Substitutions in a minibinder against archaeal TrmY

A protein surface that mixes acidic, basic and hydrophobic side chains poses a chemical problem: a binder must cover the oily patches while giving nearby charges acceptable neighbours. The site studied here, on the archaeal tRNA (pseudouridine(54)-N(1))-methyltransferase TrmY, is such a surface. All structures and binding effects are computed predictions, not measurements.

Target sequence: MKLYQIKLVNFLLLLENVIEYDKKTIDRGLTPQEVYELCSCIRETFCISYSIRKDNNLYIYLQNFHNLISFIGKELRFLGPDERSQALLLYKALKIARENQYLTEKRITESTPGIYVTKFLNDLDFIGYMKSKIRGLYYKLIDREKPIKEQLVRPNLVEILEEINNNNLYLLAPHLENPNFSDLIKEMKNIKVLSLSKIKSIENKILYINYSKDRQCEKGSL

Starting binder, 88 residues: MTRKEQVDFVRGEFAKLVAFFNEQYAKLQEQPPLLIVAEHNLKKIQERINVLQRYKERGAPDKYFNYTYKGIKRDIRSLRELIEDVAQ

The two are predicted to dock like this:
């Protein structure tokens, strides 16, 4: 008989900032494309038919003022399946992050149960925090096709499922080639490359990783 | 546009998407991760259209209806683009 430990999956989205919006914008159906995409990432990270994926965490790093928004699946209580609910929860967290731009010290604030906004002094402070909190393997998910042959011929279920440690981080950005992120990524060091380039959108990469985790748990073979 | 017209519009666009998916099914089978993503998103879009229909029937506030309507249109566009990439 085999005992499986719960596999923790962490997603990190790298952003410079998020375009400002408010409750009226959401209610009028004018939600910016960027915000809609973030809400889709929240949904794919946590939402299944009738429950929340308690073993998943989502981190959104806003580099411009060194704020991290953390969605802790184990602690989430009010995340509904509807995108309006997600946009409102994100709005509350983003408001705290904007208020933190005037701080010169580190601060942790709970926005709503399970959602935290952490102000860091700089990028190195953020990296140290993440490395201390998430000790597994760090994967960089690339969007663009470089001819990295074949690591993906057999859908990389093996690479995703053959984790050395349960507490891995999957690093995502709309434009990982953005120069503003390249120094941040280099400073994290020891980042593995995982190509899901055939799956173009960030939210669908999250969906596929969760599918792969679910298949692993179902089979019990690892 | 009325709510009825909006629901009819997204139903029509979804029907075209399903037809396109079926047309490209053999190519999607050659790339199982893309097939899995496409099938999941088809189910998701159908569920959201069902929600939109219920919002229409029950007279839900515009904020709920409009958000859902725009989300369906974005989901349909995104999946069509994924399938188009496979078709090439």
């Amino acid at each position: 008989m085999k005992l499986y430990q719960i596999k923790l999956v962490n997603f990190l989205l790298l952003l410079e900032n998020v375009i400002e919006y408010d409750k009226k914008t959401i209610d009028r159906g004018l939600t910016p494309q960027e915000v809609y995409e973030l809400c889709s990432c929240i949904r794919e990270t946590f939402c299944i038919s009738y429950s929340i994926r308690k073993d998943n965490n989502l981190y959104i790093y806003l580099q411009n003022f060194h704020n991290l928004i953390s969605f802790i699946g184990k602690e989430l209580r009010f995340l509904g399946p509807d995108e309006r609910s997600q946009a409102l929860l994100l709005y509350k967290a983003l408001k705290i992050a904007r208020e933190n731009q005037y701080l010169t010290e580190k601060r942790i604030t709970e926005s709503t149960p399970g959602i935290y906004v952490t102000k860091f002094l700089n990028d190195l402070d953020f990296i140290g925090y993440m490395k201390s909190k998430i000790r597994g393997l760090y994967y960089k998910l690339i969007d663009r096709e470089k001819p990295i042959k074949e690591q993906l011929v057999r859908p990389n279920l093996v690479e995703i499922l053959e984790e050395i440690n349960n507490n891995n981080l999957y690093l995502l950005a709309p434009h990982l080639e953005n120069p503003n992120f390249s120094d941040l990524i280099k400073e994290m060091k020891n980042i593995k490359v995982l190509s899901l380039s055939k799956i173009k959108s960030i939210e669908n990469k999250i969906l596929y990783i969760n599918y792969s985790k679910d298949r692993q748990c179902e089979k019990g073979s690892l | 546009m009325t709510r009825k017209e909006q629901v009819d519009f997204v139903r029509g666009e979804f029907a075209k998407l399903v037809a396109f998916f079926n047309e490209q099914y053999a190519k999607l089978q050659e790339q199982p991760p893309l097939l899995i993503v496409a099938e999941h998103n088809l189910k998701k879009i159908q569920e959201r259209i069902n929600v939109l229909q219920r919002y229409k029937e029950r007279g839900a506030p515009d904020k709920y209806f409009n958000y859902t309507y725009k989300g369906i249109k974005r989901d349909i566009r995104s999946l069509r683009e994924l399938i188009e990439d496979v078709a090439q």

Each variant is made from, and compared with, the best binder so far, called the parent sequence. Substitutions are always in the binder.

The first variant is L34F+D75N. L34, on binder helix 2, rests against target K198 and I199, while D75, on helix 3, hydrogen-bonds to target Y36. Predicted affinity sinks below that of the parent sequence, which is kept. The variant has no reliable docked structure, so either crowding by phenylalanine or a poorer hydrogen bond from asparagine could be responsible.

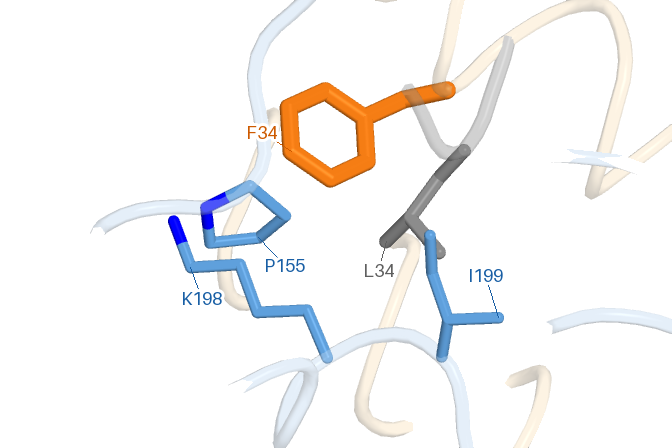
L34F with target P155, K198 and I199, showing the old side chain in gray, the new one in orange and target residues in blue. Here and below, any dashes link polar atoms that lie close in one sampled model; some don't hold up in repeat predictions, and the text doesn't count them.

K63N+K70L replaces two lysines on helix 3. K63 lies against target D27 and the similarly charged R84, and K70 only grazes target G29 and L30. The change greatly increases predicted affinity, making this the parent sequence. N63 keeps the D27 contact, and L70 remains peripheral. Relief of repulsion from R84 may contribute, but neither substitution is tested alone.

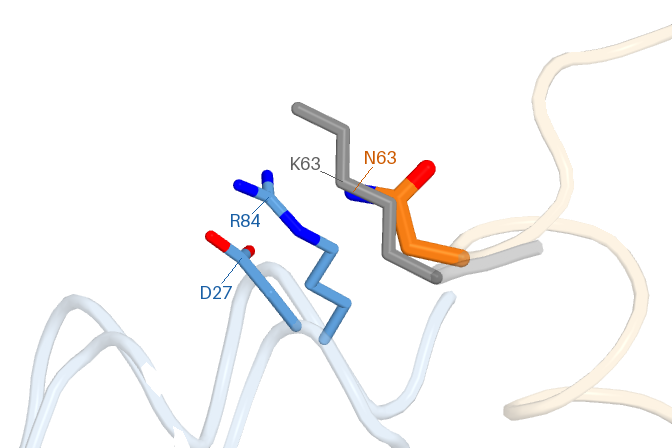
K63N with target D27 and R84.

Y67K+G71M also alters helix 3. Y67 contacts target I26, G29, E83 and R84 and hydrogen-bonds to T31, while G71 just reaches target Y36 and E83. The predicted verdict is much worse binding, and the parent stays. The binder adopts a different pose, with K67 brushing target E34 and M71 brushing Q33 and E37. Losing the ring may remove an anchor, and methionine may not fit where glycine does.

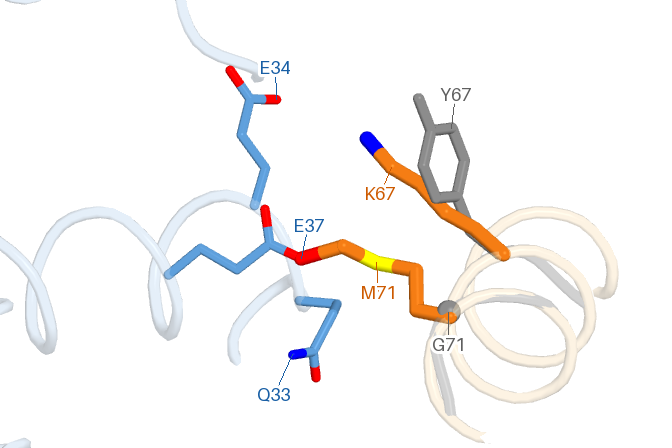
Y67K+G71M with target Q33, E34 and E37, the old binder laid onto the new pose.

In P33Y+D75E, the outgoing proline on helix 2 sits against target Y208, and the aspartate bonds to target Y36. Affinity is predicted to fall far below the parent's, so both are dropped. No dependable complex emerges to explain this, although both replacements are larger and could disturb a close fit.

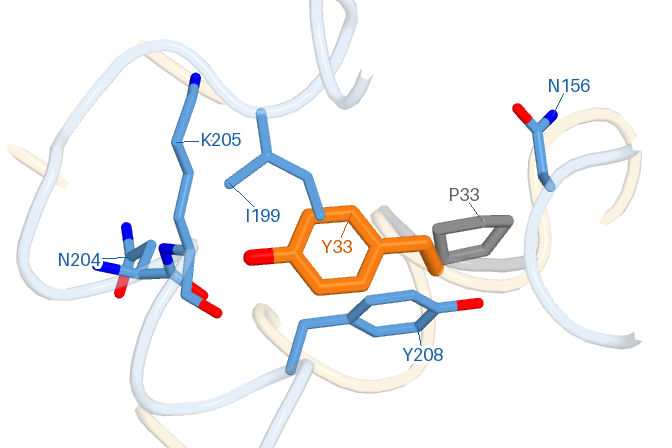
P33Y with target N156, I199, N204, K205 and Y208, the variant laid onto the parent's pose.

Y67W+L70A changes the tyrosine that spans target I26, G29, T31, E83 and R84, along with the leucine skimming target G29. The change leaves predicted affinity about the same, and the parent is retained. W67 lacks the hydrogen bond to target T31 but lies against I26, T31, Y36, E83, R84 and A87. This suggests that broad aromatic contact matters more here than that particular bond.

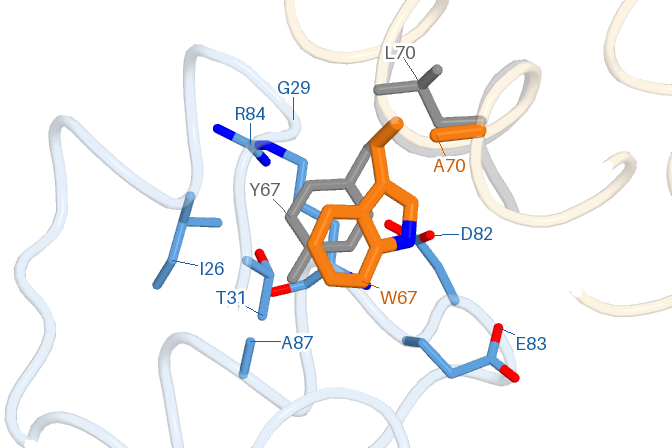
Y67W+L70A with target I26, G29, T31, D82, E83, R84 and A87.

I36K+D85N replaces a helix 2 isoleucine resting on target Y211 and a helix 3 aspartate at the fringe of target K200. The computed verdict is much weaker binding, so the parent stands. The variant cannot be placed with confidence. One possibility is that a flexible, charged lysine covers the tyrosine ring less well than isoleucine does.

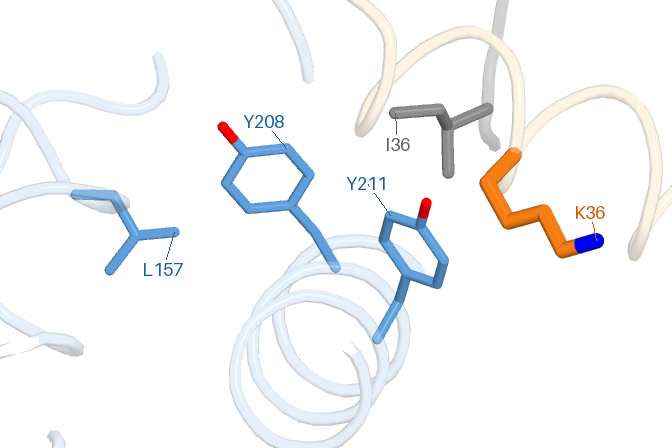
I36K with target L157, Y208 and Y211.

Next comes K44Y+N63K. K44, on helix 2, forms a salt bridge with target E44, and N63 touches target D27. Predicted affinity rises far above the parent's, and this variant becomes the parent sequence. Y44 lies against target R43 and E83 and hydrogen-bonds to both. Binder H40 gains a hydrogen bond to target E44, the G71 backbone gains one to target Y36, and binder R48 is no longer close to target R43.

Tyrosine plausibly suits this charged patch because it offers a flat surface and a hydroxyl without adding positive charge. The restored K63 again sits near target R84, so any repulsion there is evidently tolerable. Y44 is the likelier source of the gain, though the pairing prevents proof.

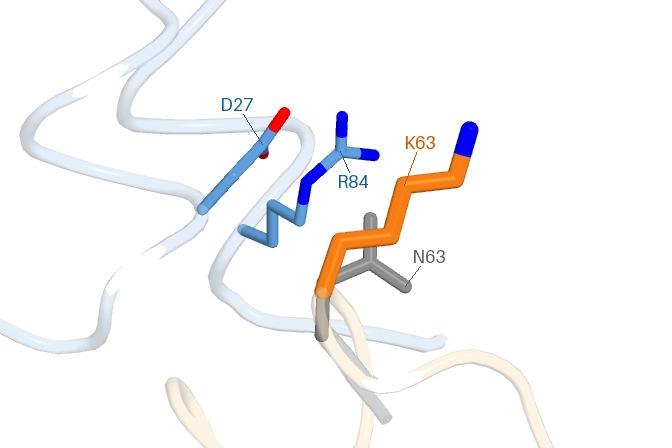
N63K with target D27 and R84.

In V37I+L70G, the valine on helix 2 contacts target I199 and N204, while the leucine lightly brushes target G29, L30 and T31. The change increases modelled affinity, and both substitutions enter the parent sequence. I37 keeps the same partners, binder R48 now presses against target E83, and N66 meets target R28, although Y67 and R74 each lose a hydrogen bond. Isoleucine may fill its space better, or removing the leucine may let helix 3 settle.

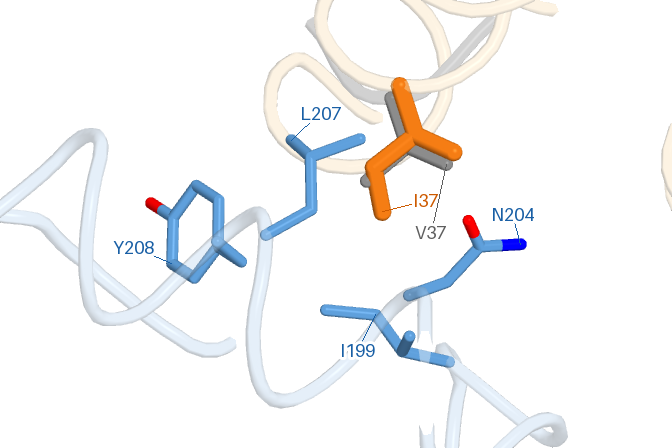
V37I with target I199, N204, L207 and Y208.

Y55L+Y67K exchanges two tyrosines. Y55, on helix 2, has no lasting target contact, whereas Y67 now nestles among target I26, Y36, E83, R84 and A87. The verdict is a large predicted loss of binding, and the parent is unchanged. No trustworthy pose results. Since both variants containing K67 fare badly, the missing ring at 67 is the main suspect.

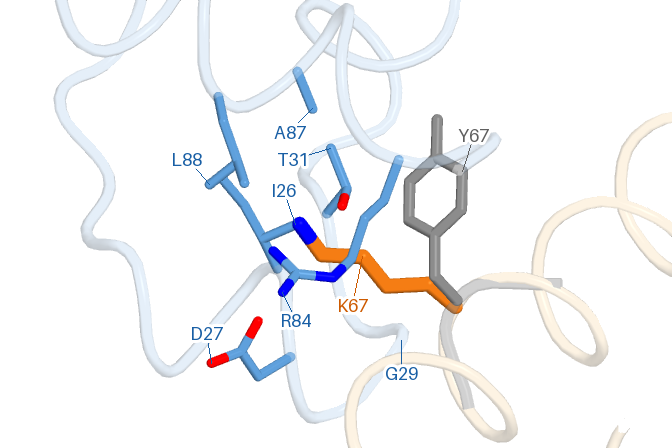
Y67K with target I26, D27, G29, T31, R84, A87 and L88, the variant laid onto the parent's pose.

Y44H+N66S alters the tyrosine that lies against and hydrogen-bonds to target R43, and the helix 3 asparagine touching target R28. Expected affinity drops below that of the parent, which is kept. H44 preserves both interactions with R43, but S66 makes only glancing contacts. Binder R74 and D75 lose their hydrogen bonds to target T31 and Y36, and R48 again approaches target R43. The cost may therefore lie in these knock-on changes.

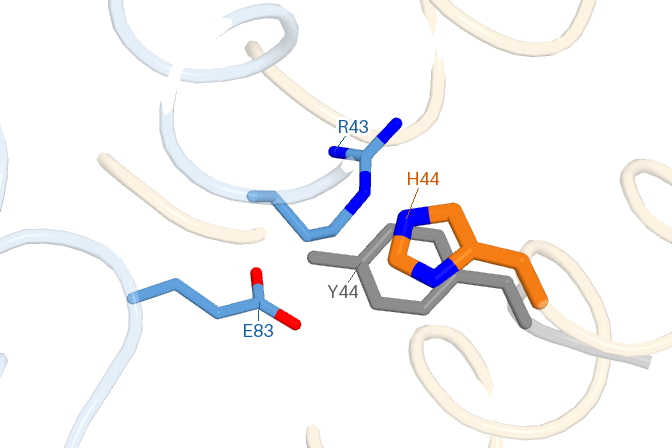
Y44H with target R43 and E83.

Y67D+D75W removes the ring lying among target I26, Y36, E83, R84 and A87, and the aspartate bonded to Y36. The change sharply decreases predicted affinity and is not carried forward. In a shifted pose, D67 bonds to the backbone of target R84 but sits near the acidic D82 and E83, while W75 meets target R43. Binder R48 loses its salt bridge to E83. Charge repulsion and lost packing probably both contribute.

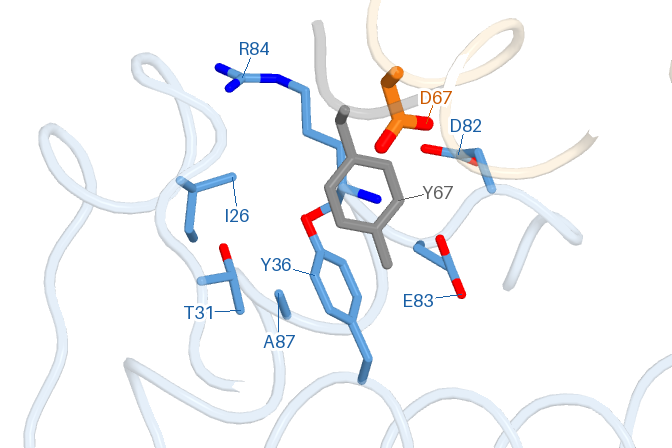
Y67D with target I26, T31, Y36, D82, E83, R84 and A87.

I36R+Y55L replaces the isoleucine on target Y211 and a tyrosine without a stable target partner. The modelled verdict is far poorer binding, leaving the parent in place. R36 still reaches Y211, but the binder shifts, and R74 and D75 lose their bonds to target T31 and Y36. Together with I36K, this suggests that long cationic side chains suit position 36 poorly, though Y55L could also affect the binder's own fold.

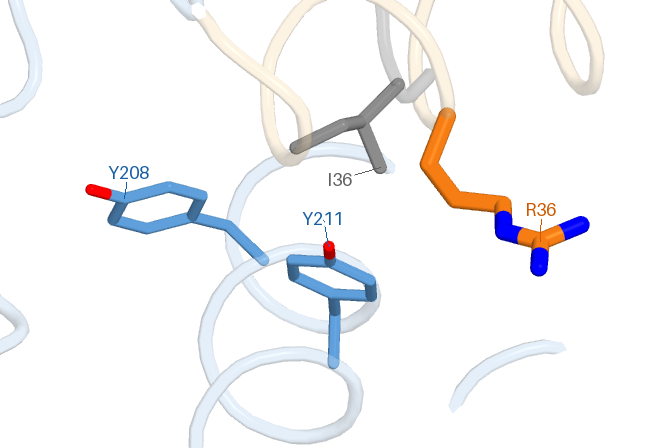
I36R with target Y208 and Y211.

In Q31M+L34E, the loop glutamine only skims target K198, and the leucine rests on target I199. Computed affinity sinks far below the parent's, and neither substitution is kept. M31 makes no persistent contact, while E34 leaves I199 and scarcely reaches K198. The glutamate apparently gives up hydrophobic contact without earning a salt bridge.

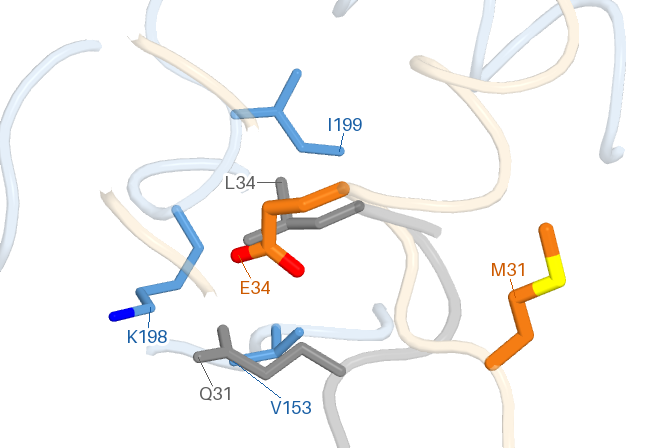
Q31M+L34E with target V153, K198 and I199.

L34V+T68M changes the same leucine on target I199, plus a helix 3 threonine with no regular target contact. The change decreases predicted affinity, so the parent remains. V34 touches target K198 in place of I199, and M68 finds no partner. Valine is hydrophobic but may be too short to do leucine's job.

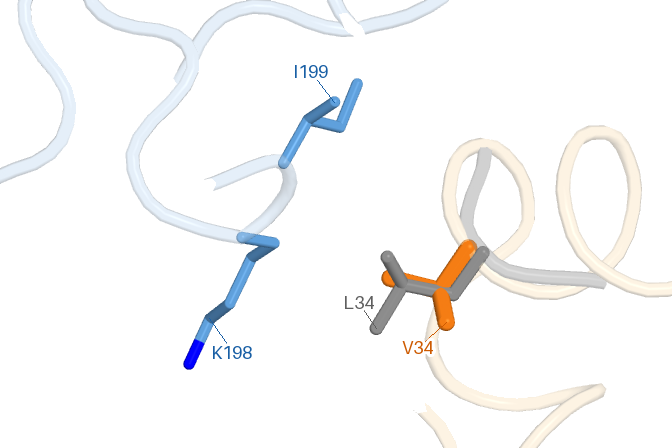
L34V with target K198 and I199.

Y67L+D85N replaces the tyrosine against target I26, Y36, E83, R84 and A87, and an aspartate that now forms a salt bridge with target K200. The predicted verdict is greatly worsened binding, and the parent is retained. L67 keeps I26, E83 and R84 but misses Y36 and A87, N85 loses the salt bridge, and the G71 backbone loses its bond to target Y36. Reduced coverage and the missing charge pair could each matter.

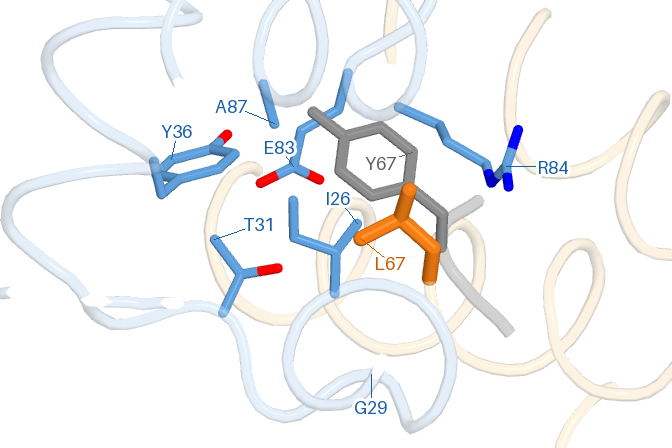
Y67L with target I26, G29, T31, Y36, E83, R84 and A87.

The best design overall differs from the start by V37I+K44Y+K70G, with position 63 back to lysine. It is predicted to bind far better than the starting binder, and its interface is modelled with confidence.

Final binder: MTRKEQVDFVRGEFAKLVAFFNEQYAKLQEQPPLLIIAEHNLKYIQERINVLQRYKERGAPDKYFNYTYGGIKRDIRSLRELIEDVAQ

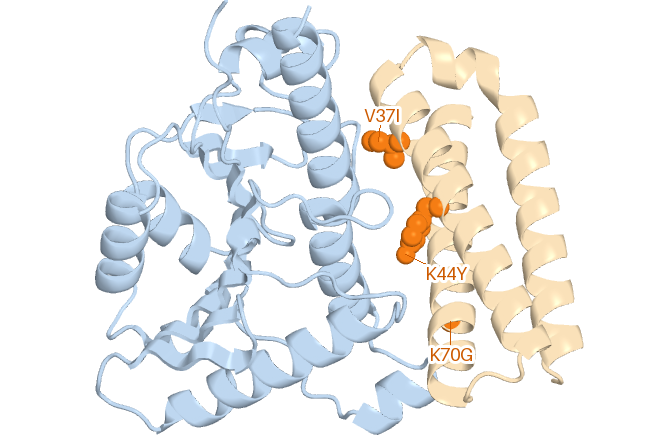
The whole final complex, with the target in pale blue, the binder in pale orange and side chains that differ from the start as orange spheres.

On binder helix 2, the predictions favor a nonpolar strip of P33, L34, I36 and I37 against target I199, N204, Y208 and Y211. Polar partners follow: H40 for target E44, N41 for target N204, a tyrosine at 44 for target R43, and R48 for target E83. On helix 3, they favor a large aromatic at 67, either tyrosine or apparently tryptophan, while position 70 needs no side chain. Binder G71, R74 and D75 gather around target Y36, and D85 pairs with target K200.

The predictions disfavor variants with charged or aliphatic residues at 67, long positive side chains at 36, or a bulkier, shorter or acidic residue at 34. Every variant replacing P33, Y44, D75 or D85 also fares worse. Because substitutions come in pairs, these preferences are inferences, firmest where several variants agree.